Biochemist: The target is a DUF4258 domain-containing protein from Thiothrix.

Target sequence: MTPHQAKAILNDLASDGQRVFFTRHAEQRMVEREITRMQVLRCLQVGSFEEEPAKDARGNWAMRLRMFTAGEYIRVALAIDEDQHGNLAVIITVI

Starting nanobody, numbered sequentially: QVQLVESGGGLVQPRGSLRLSCAASGFTFSKYVMSWYRQAPGKEREMVSTIGFNGGSTNYSDSVKGRFTISRDNAKNTVYLHMNSLKPEDTAVYYCNAHRRNNGPWGQGTQVTVSS

Predicted starting complex, target first:
């Protein structure tokens, strides 16, 4: 998976929003950092790769994006996975 | 059988226009990200444009941005590349690629030649 292909997938998923899932850890980190769901979705759409897509040990495509917003950088670690309905994004943590 | 077939290449004058088509069969087209790549003689294959499976998300290489438009028609299982303001440096074999999760099929390519 190239960065351009990953970006196309993430843009499509983030525009719908229903195919983007947050782990409990990611939700806790968002509360701690005061990062909103909308900021995460926007990072998926317009963020820059800090870590380009690579296969993790489970065979999912893991990556990290960053975006400057509200006077600071936010970083979103995620994986692209698949279910019976197609591609989905799992937000692993927010930094 | 999984297949991608490019068409619409040819010889065109500089500043001319051309539309490439890539017809897909043998897989669920709407679940795939579609891309156009090109390879000029003696060069590595490079990304030209990518379109998301919903059709709304597009990306372009800097060398073609503003001149080329990617589109898809999921009802016809086809992706297009509209090429405007063509330049001699756009001369290449253009390849269609479908991608989902790990990888996906490639077409055999169509030649585009822009004469100076």
């Amino acid at each position: 998976m190239t960065p351009h292909q990953a970006k196309a997938i993430l843009n499509d998923l983030a525009s719908d929003g229903q195919r983007v899932f947050f782990t409990r850890h990611a939700e806790q980190r968002m509360v701690e950092r005061e990062i909103t769901r909308m900021q995460v979705l926007r990072c998926l759409q317009v963020g820059s790769f800090e870590e380009e897509p690579a296969k993790d040990a489970r065979g999912n495509w893991a990556m990290r994006l960053r975006m400057f917003t509200a006077g600071e950088y936010i970083r979103v670690a995620l994986a692209i996975d698949e279910d019976q309905h197609g591609n989905l994004a799992v937000i692993i943590t927010v930094i | 059988q999984v297949q991608l077939v490019e068409s619409g290449g040819g010889l065109v004058q500089p500043r001319g226009s051309l539309r490439l088509s890539c017809a897909a069969s043998g897989f669920t087209f709407s679940k795939y990200v579609m891309s156009w790549y090109r390879q000029a003689p003696g060069k590595e294959r490079e990304m030209v444009s990518t379109i998301g499976f919903n059709g709304g998300s597009t990306n372009y290489s800097d060398s073609v941005k503003g001149r080329f438009t990617i589109s898809r028609d999921n009802a016809k299982n086809t992706v297009y590349l509209h090429m405007n303001s063509l330049k001699p440096e756009d001369t290449a074999v253009y390849y269609c690629n479908a991608h989902r999760r790990n990888n996906g099929p490639w077409g055999q390519g169509t030649q585009v030649t822009v004469s100076s």

Structural biologist: Every structure and effect here is computed rather than measured, with each outcome reflecting how a predicted interface is rated.

Biochemist: What happens with G56N, in the binder's CDR2?

Structural biologist: G56 has no lasting contact with the target. The mutant is a poorer predicted binder than the starting design, which remains our template. The model cannot place it reliably, so contacts offer no explanation. The loop may need glycine's backbone flexibility.

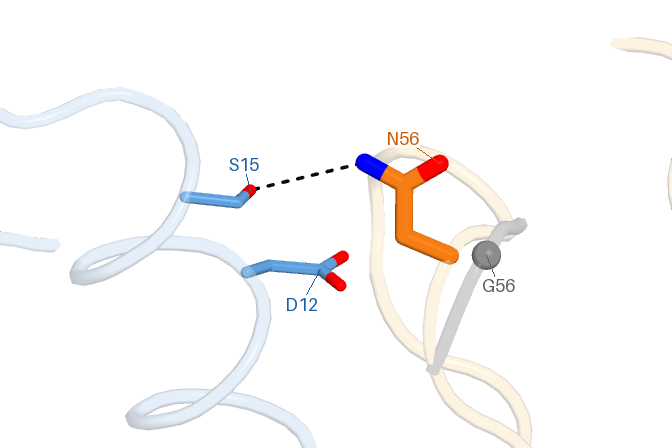
G56N near target D12 and S15, with the old side chain gray, the new one orange and target residues blue. Throughout, dashed lines are the polar contacts of just the one model drawn; the text goes by what most predictions agree on, which may be fewer bonds.

Biochemist: What about F53M in CDR2 with R100Y in CDR3?

Structural biologist: F53 rests against target I9, D12, L13 and N87, and its backbone hydrogen-bonds to D12. R100 forms a salt bridge with target E82. The modelled interface deteriorates sharply, leaving no dependable pose. Disturbing two contact sites at once may be too much for this template, but neither substitution can be singled out.

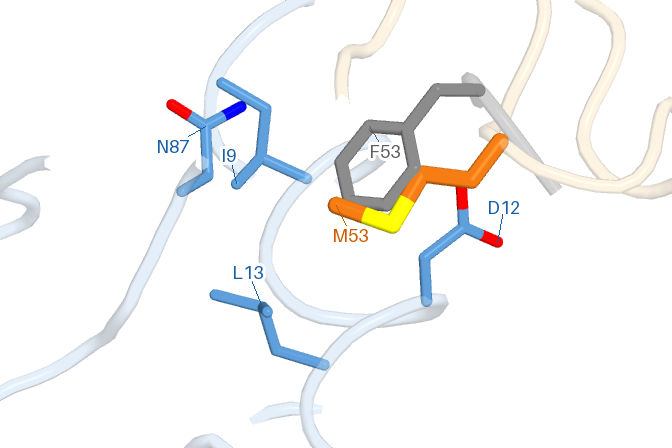
F53M with target I9, D12, L13 and N87.

Biochemist: And K31L in CDR1 with T50K in CDR2?

Structural biologist: K31 only grazes target Q84, H85 and N87, while T50 brushes H4, Q5 and A8 on a target helix. The pair is predicted to diminish binding greatly, and the binder's placement becomes uncertain. Leucine may suit that polar patch badly, or lysine may crowd the helix.

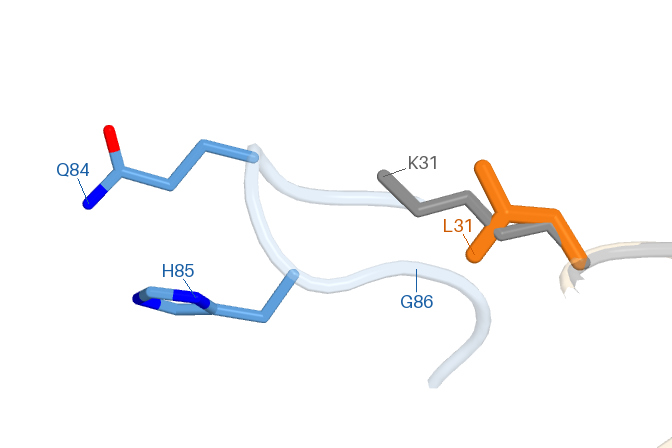
K31L overlaid on the template's pose, with target Q84, H85 and G86.

Biochemist: How does N59S fare by itself?

Structural biologist: N59, in CDR2, sits in light contact with target H4, K7 and A8. By the model, the mutant is less likely to bind. No convincing pose emerges, and such faint original contacts don't explain why. We keep the template.

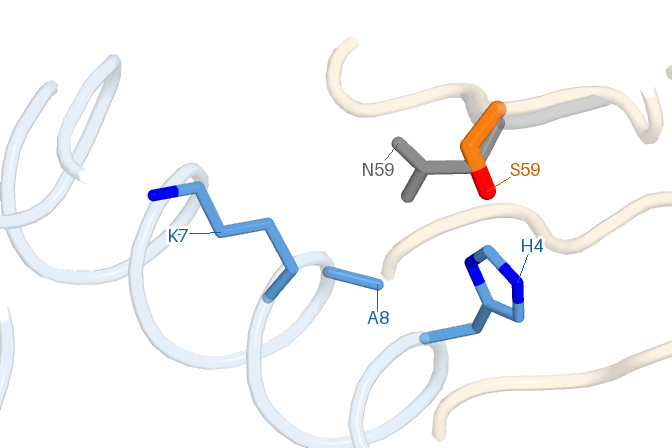
N59S overlaid on the template's pose, with target H4, K7 and A8.

Biochemist: Suppose we combine S57G with R100Y?

Structural biologist: S57, in CDR2, lies against target N11 and hydrogen-bonds to it, while R100 pairs with target E82. This is a much poorer predicted binder, with no settled position on the target. Glycine removes the serine hydroxyl and tyrosine removes a charge, so losing both polar interactions may be the cause.

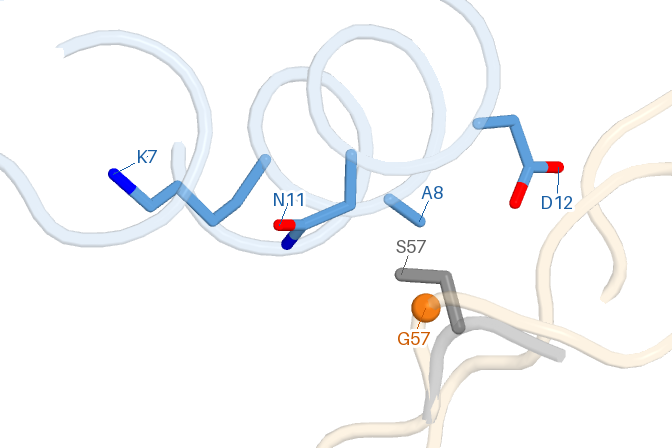
S57G overlaid on the template's pose, with target K7, A8, N11 and D12.

Biochemist: What if F53M comes with its neighbour, N54S?

Structural biologist: Both original residues touch target D12 and hydrogen-bond to it through the backbone, and F53 also covers I9, L13 and N87. The modelled interface deteriorates, and the pose is too uncertain to read. Backbone bonds can survive a substitution in principle, but changing adjacent side chains might reshape the turn that presents them.

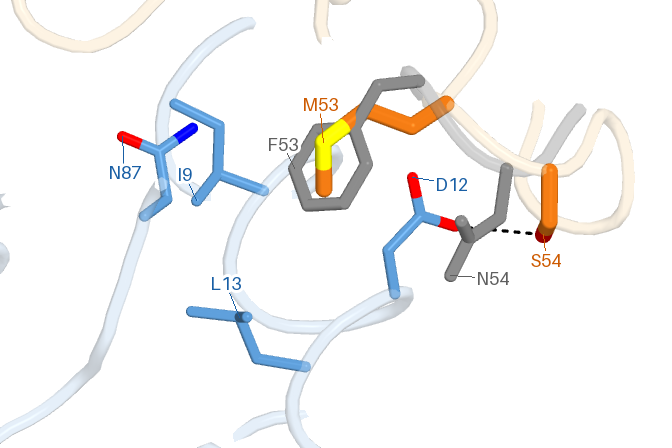
F53M and N54S with target I9, D12, L13 and N87.

Biochemist: What do I51L in CDR2 and R101Q in CDR3 do?

Structural biologist: I51 scarcely reaches target A8. R101 makes a salt bridge with target D81, a hydrogen bond to N60 and a backbone bond to W61. The mutant is far less likely to bind, by the model, and has no trustworthy pose. I suspect the glutamine, which is shorter and cannot pair charges with the acidic patch, though I51L may contribute.

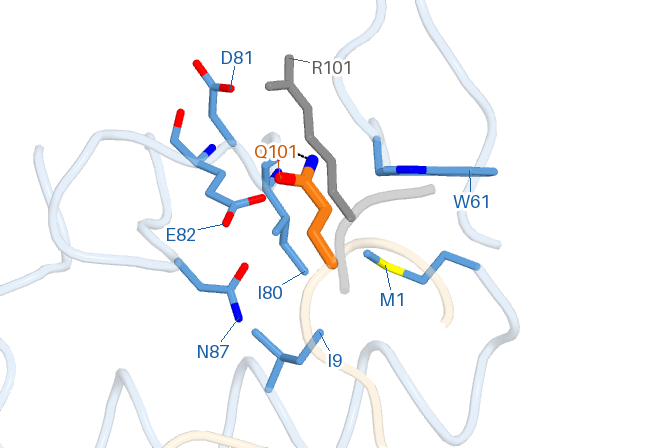
R101Q with target M1, I9, W61, I80, D81, E82 and N87.

Biochemist: And F53M together with H99F?

Structural biologist: F53 lies across target I9, D12, L13 and N87, and H99, in CDR3, leans on target M1 and Q5. The modelled interface improves, and this mutant becomes the template. F99 keeps those neighbours and adds I9, while M53 retains only the D12 contact and backbone bond. Binder R101 switches its salt bridge from target D81 to E82, N59 gains a hydrogen bond to target H4, and N97 loses one to target Q5. A nonpolar ring plausibly suits M1 and I9 better than histidine does, although H99F is not tested alone.

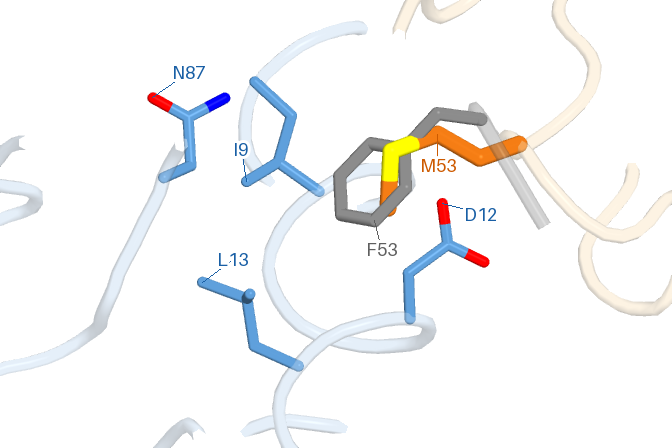
F53M with target I9, D12, L13 and N87.

Biochemist: On that template, what about K31R with N59S?

Structural biologist: K31 just skims target H85, and N59 now nestles against target H4 with a hydrogen bond. The result is a better predicted binder, so both substitutions carry forward. S59 keeps the hydrogen bond with less bulk, and R31 lightly touches Q84 and H85. These small changes hardly explain the gain. N59S alone hurt the starting design, so either R31 or the altered background probably matters.

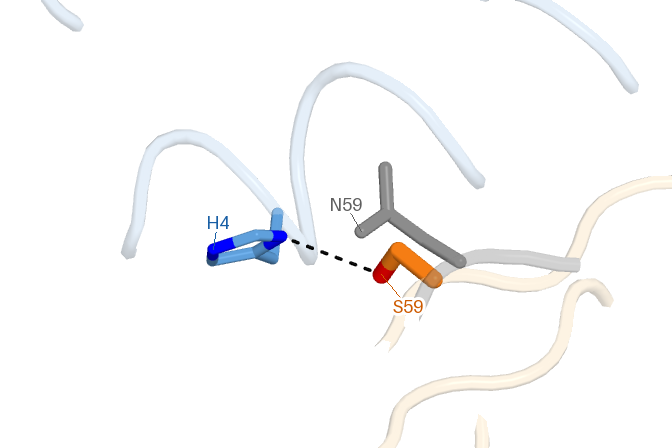
N59S with target H4.

Biochemist: What does R100Y do on its own here?

Structural biologist: R100 has its salt bridge to target E82 and a backbone hydrogen bond to N87. The substitution is predicted to boost binding and joins the template. Y100 keeps the backbone bond, hydrogen-bonds to E82 and lays its ring against E82, G86 and N87. Binder R31 gains a bond to the target's Q84 backbone, and R101 to the backbone of I80 and D81. With R101 now pairing with E82, a ring may be more useful here than another charge. That could explain the contrast with the earlier R100Y mutants, though each also carried a second substitution.

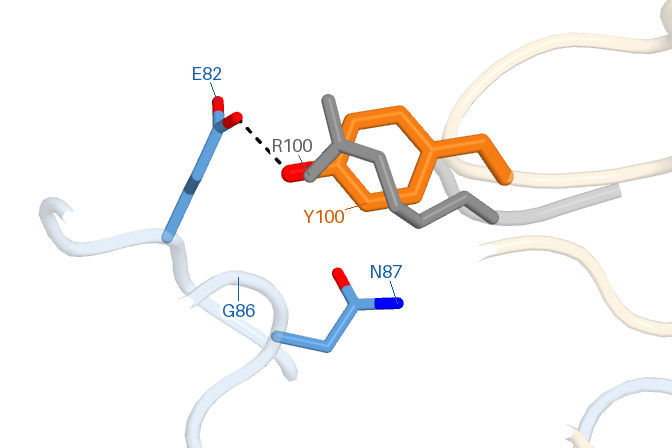
R100Y with target E82, G86 and N87.

Biochemist: How about R101K with N102I, both in CDR3?

Structural biologist: R101 hydrogen-bonds to target N60, W61, I80, D81 and N87, and forms a salt bridge with E82. N102 hydrogen-bonds to target K55. The modelled interface deteriorates severely. The binder shifts, and its framework M47 leaves target H4. K101 still reaches N60 and pairs with D81, but I102 only brushes E82. Charge alone seems insufficient: lysine lacks arginine's spread of hydrogen-bond donors, and isoleucine's side chain has none.

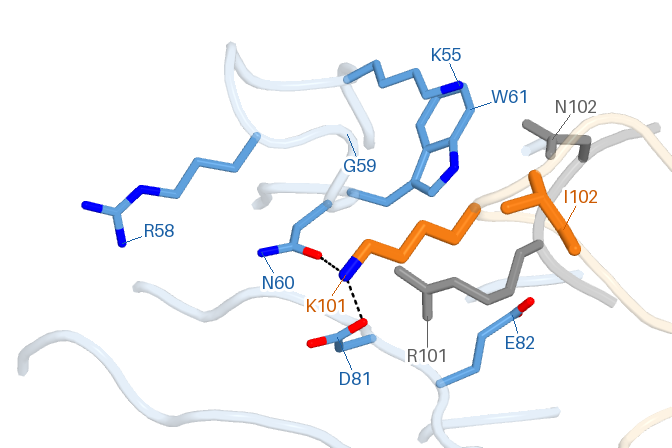
R101K and N102I with target K55, R58, G59, N60, W61, D81 and E82.

Biochemist: And R101L with N103R?

Structural biologist: R101 holds that same polar network, whereas N103, also in CDR3, makes no persistent target contact. These substitutions are predicted to diminish binding markedly. L101 keeps just the backbone bond to target W61 and a contact with E82, and binder Y100 loses its backbone bond to target N87. R103 finds no steady partner, so a nearby arginine apparently cannot make up for a leucine in this acidic site.

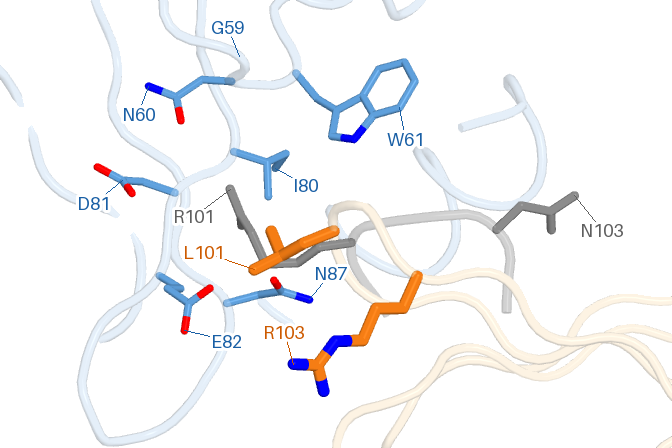
R101L and N103R with target G59, N60, W61, I80, D81, E82 and N87.

Biochemist: What comes of N54D in CDR2 with N97L in CDR3?

Structural biologist: In this template, N54 is only lightly in touch with target D12, and N97 with target Q5. The model makes the mutant much less likely to bind. D54 puts a negative charge beside D12, L97 has no stable contact, and the whole binder shifts. Repulsion between the aspartates is a plausible cause, though losing the polar group near Q5 may add to it.

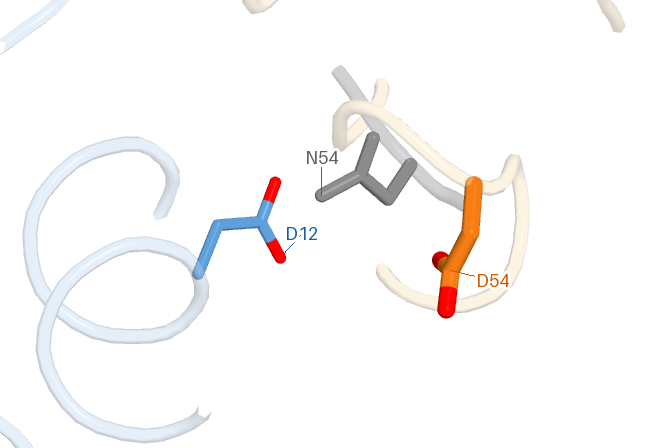
N54D with target D12.

Biochemist: What about T50D with F99Y?

Structural biologist: T50 sits against target H4, and F99 against target M1, Q5, I9 and W61. We get a poorer predicted binder and keep the template. Y99 gains a hydrogen bond to the M1 backbone but loses W61, while D50 merely grazes H4 and Q5. The new bond may not repay the looser packing, or the cost of bringing a charge against the helix.

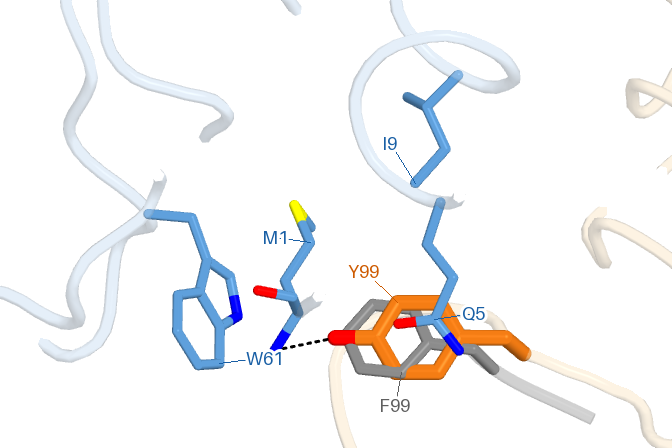
F99Y with target M1, Q5, I9 and W61.

Biochemist: How do S59N and Y100G fare together?

Structural biologist: S59 hydrogen-bonds to target H4. Y100 contacts target E82, G86 and N87, with hydrogen bonds to E82 and N87. The modelled interface deteriorates badly, and no reliable pose remains. Asparagine served at 59 in earlier templates, so glycine is the likelier cause, removing the ring and probably loosening CDR3.

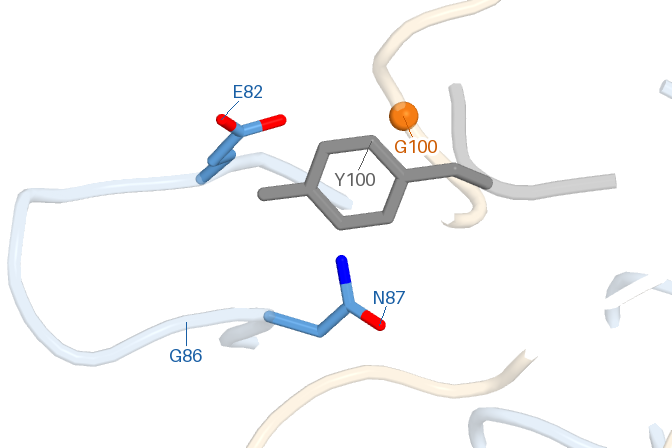
Y100G with target E82, G86 and N87.

Biochemist: And S59E with F99H?

Structural biologist: S59 has its bond to target H4, and F99 fills the space among target M1, Q5, I9 and W61. A large drop in binding is predicted, and the model cannot settle on a placement. Histidine returns a polar ring to a largely nonpolar site, and glutamate adds length and charge beside H4. Either could be responsible.

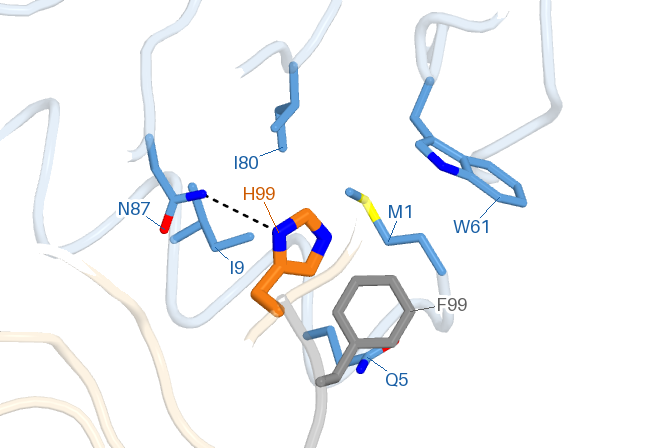
F99H with target M1, Q5, I9, W61, I80 and N87.

Biochemist: What happens with G104S, in CDR3?

Structural biologist: G104 makes no sustained contact with the target. By the model, this mutant is more likely to bind, and it becomes the template. S104 has no steady contact either. Binder R31 gains target G86, while M53, F99 and Y100 lose packing against target D12, I9 and E82 respectively. The contacts don't account for the gain, though serine might steady the loop by restricting its backbone.

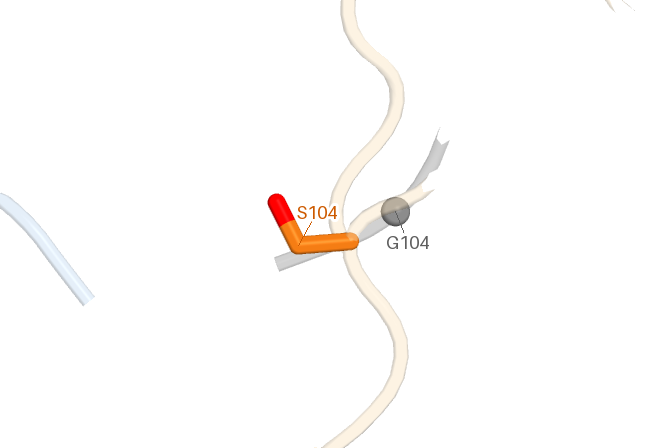
G104S, with no target residue close enough to be drawn.

Biochemist: What about S59Y with Y100Q?

Structural biologist: S59 now only skirts target H4, while Y100 hydrogen-bonds to target E82 and rests on G86 and N87. The mutant is a far poorer predicted binder, without a credible pose. Glutamine can hydrogen-bond but lacks the ring's broad surface, and tyrosine may be too bulky at 59. Their effects can't be separated.

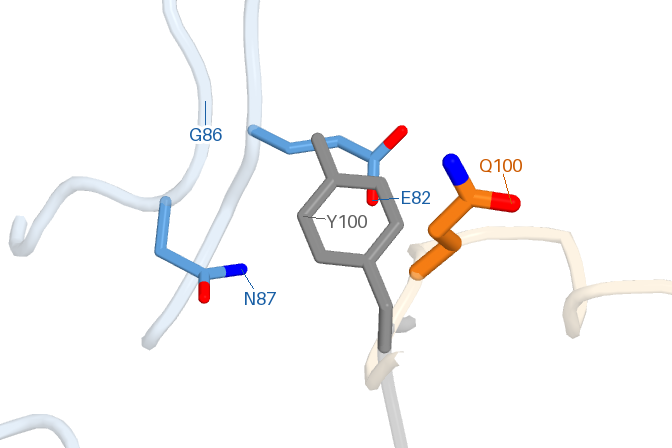
Y100Q with target E82, G86 and N87.

Biochemist: Which design is best overall?

Structural biologist: The one carrying K31R, F53M, N59S, H99F, R100Y and G104S. It is a far better predicted binder than the starting design, and its interface is modelled with confidence.

Final sequence: QVQLVESGGGLVQPRGSLRLSCAASGFTFSRYVMSWYRQAPGKEREMVSTIGMNGGSTSYSDSVKGRFTISRDNAKNTVYLHMNSLKPEDTAVYYCNAFYRNNSPWGQGTQVTVSS

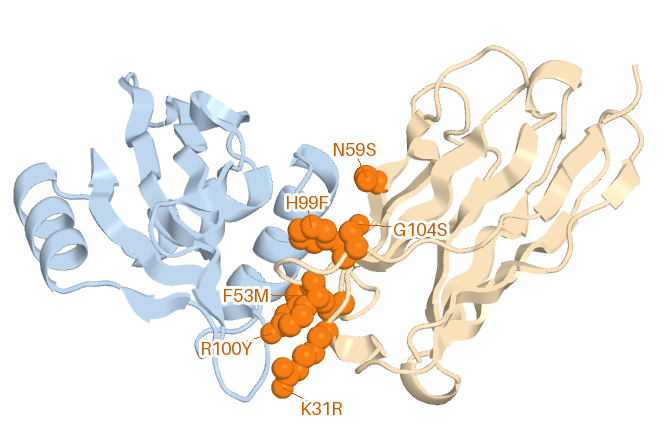
The final complex, with the target pale blue, the binder pale orange and side chains that differ from the start as orange spheres.

Biochemist: So what does this target want from a binder?

Structural biologist: The predictions favor an interface centred on CDR3. They prefer phenylalanine at 99 against target M1, Q5 and W61, and tyrosine at 100 to cover G86 and N87 while bonding to E82. Arginine at 101 supplies both charge and hydrogen bonds across target N60, I80, D81 and E82, and every mutant replacing it fares far worse, though each has a second substitution. Asparagines at 97 and 102 provide polar partners for target Q5 and K55.

Around that core, binder V33, M47 and M53 offer nonpolar surfaces to the helix bearing target H4, Q5 and I9. The backbone at binder 53 and 54 bonds to target D12, and R31 reaches the target's Q84 backbone. Serine at 104 is favored without a steady contact.

The predictions lean against a negative charge beside target D12, charged residues at binder 50, large ones at 59, and losing the ring at 100 or the glycine at 56. Most of those lessons come from paired substitutions and are tentative. Background also matters, since F53M, N59S and R100Y each appear in poorer mutants as well as in the best predicted design.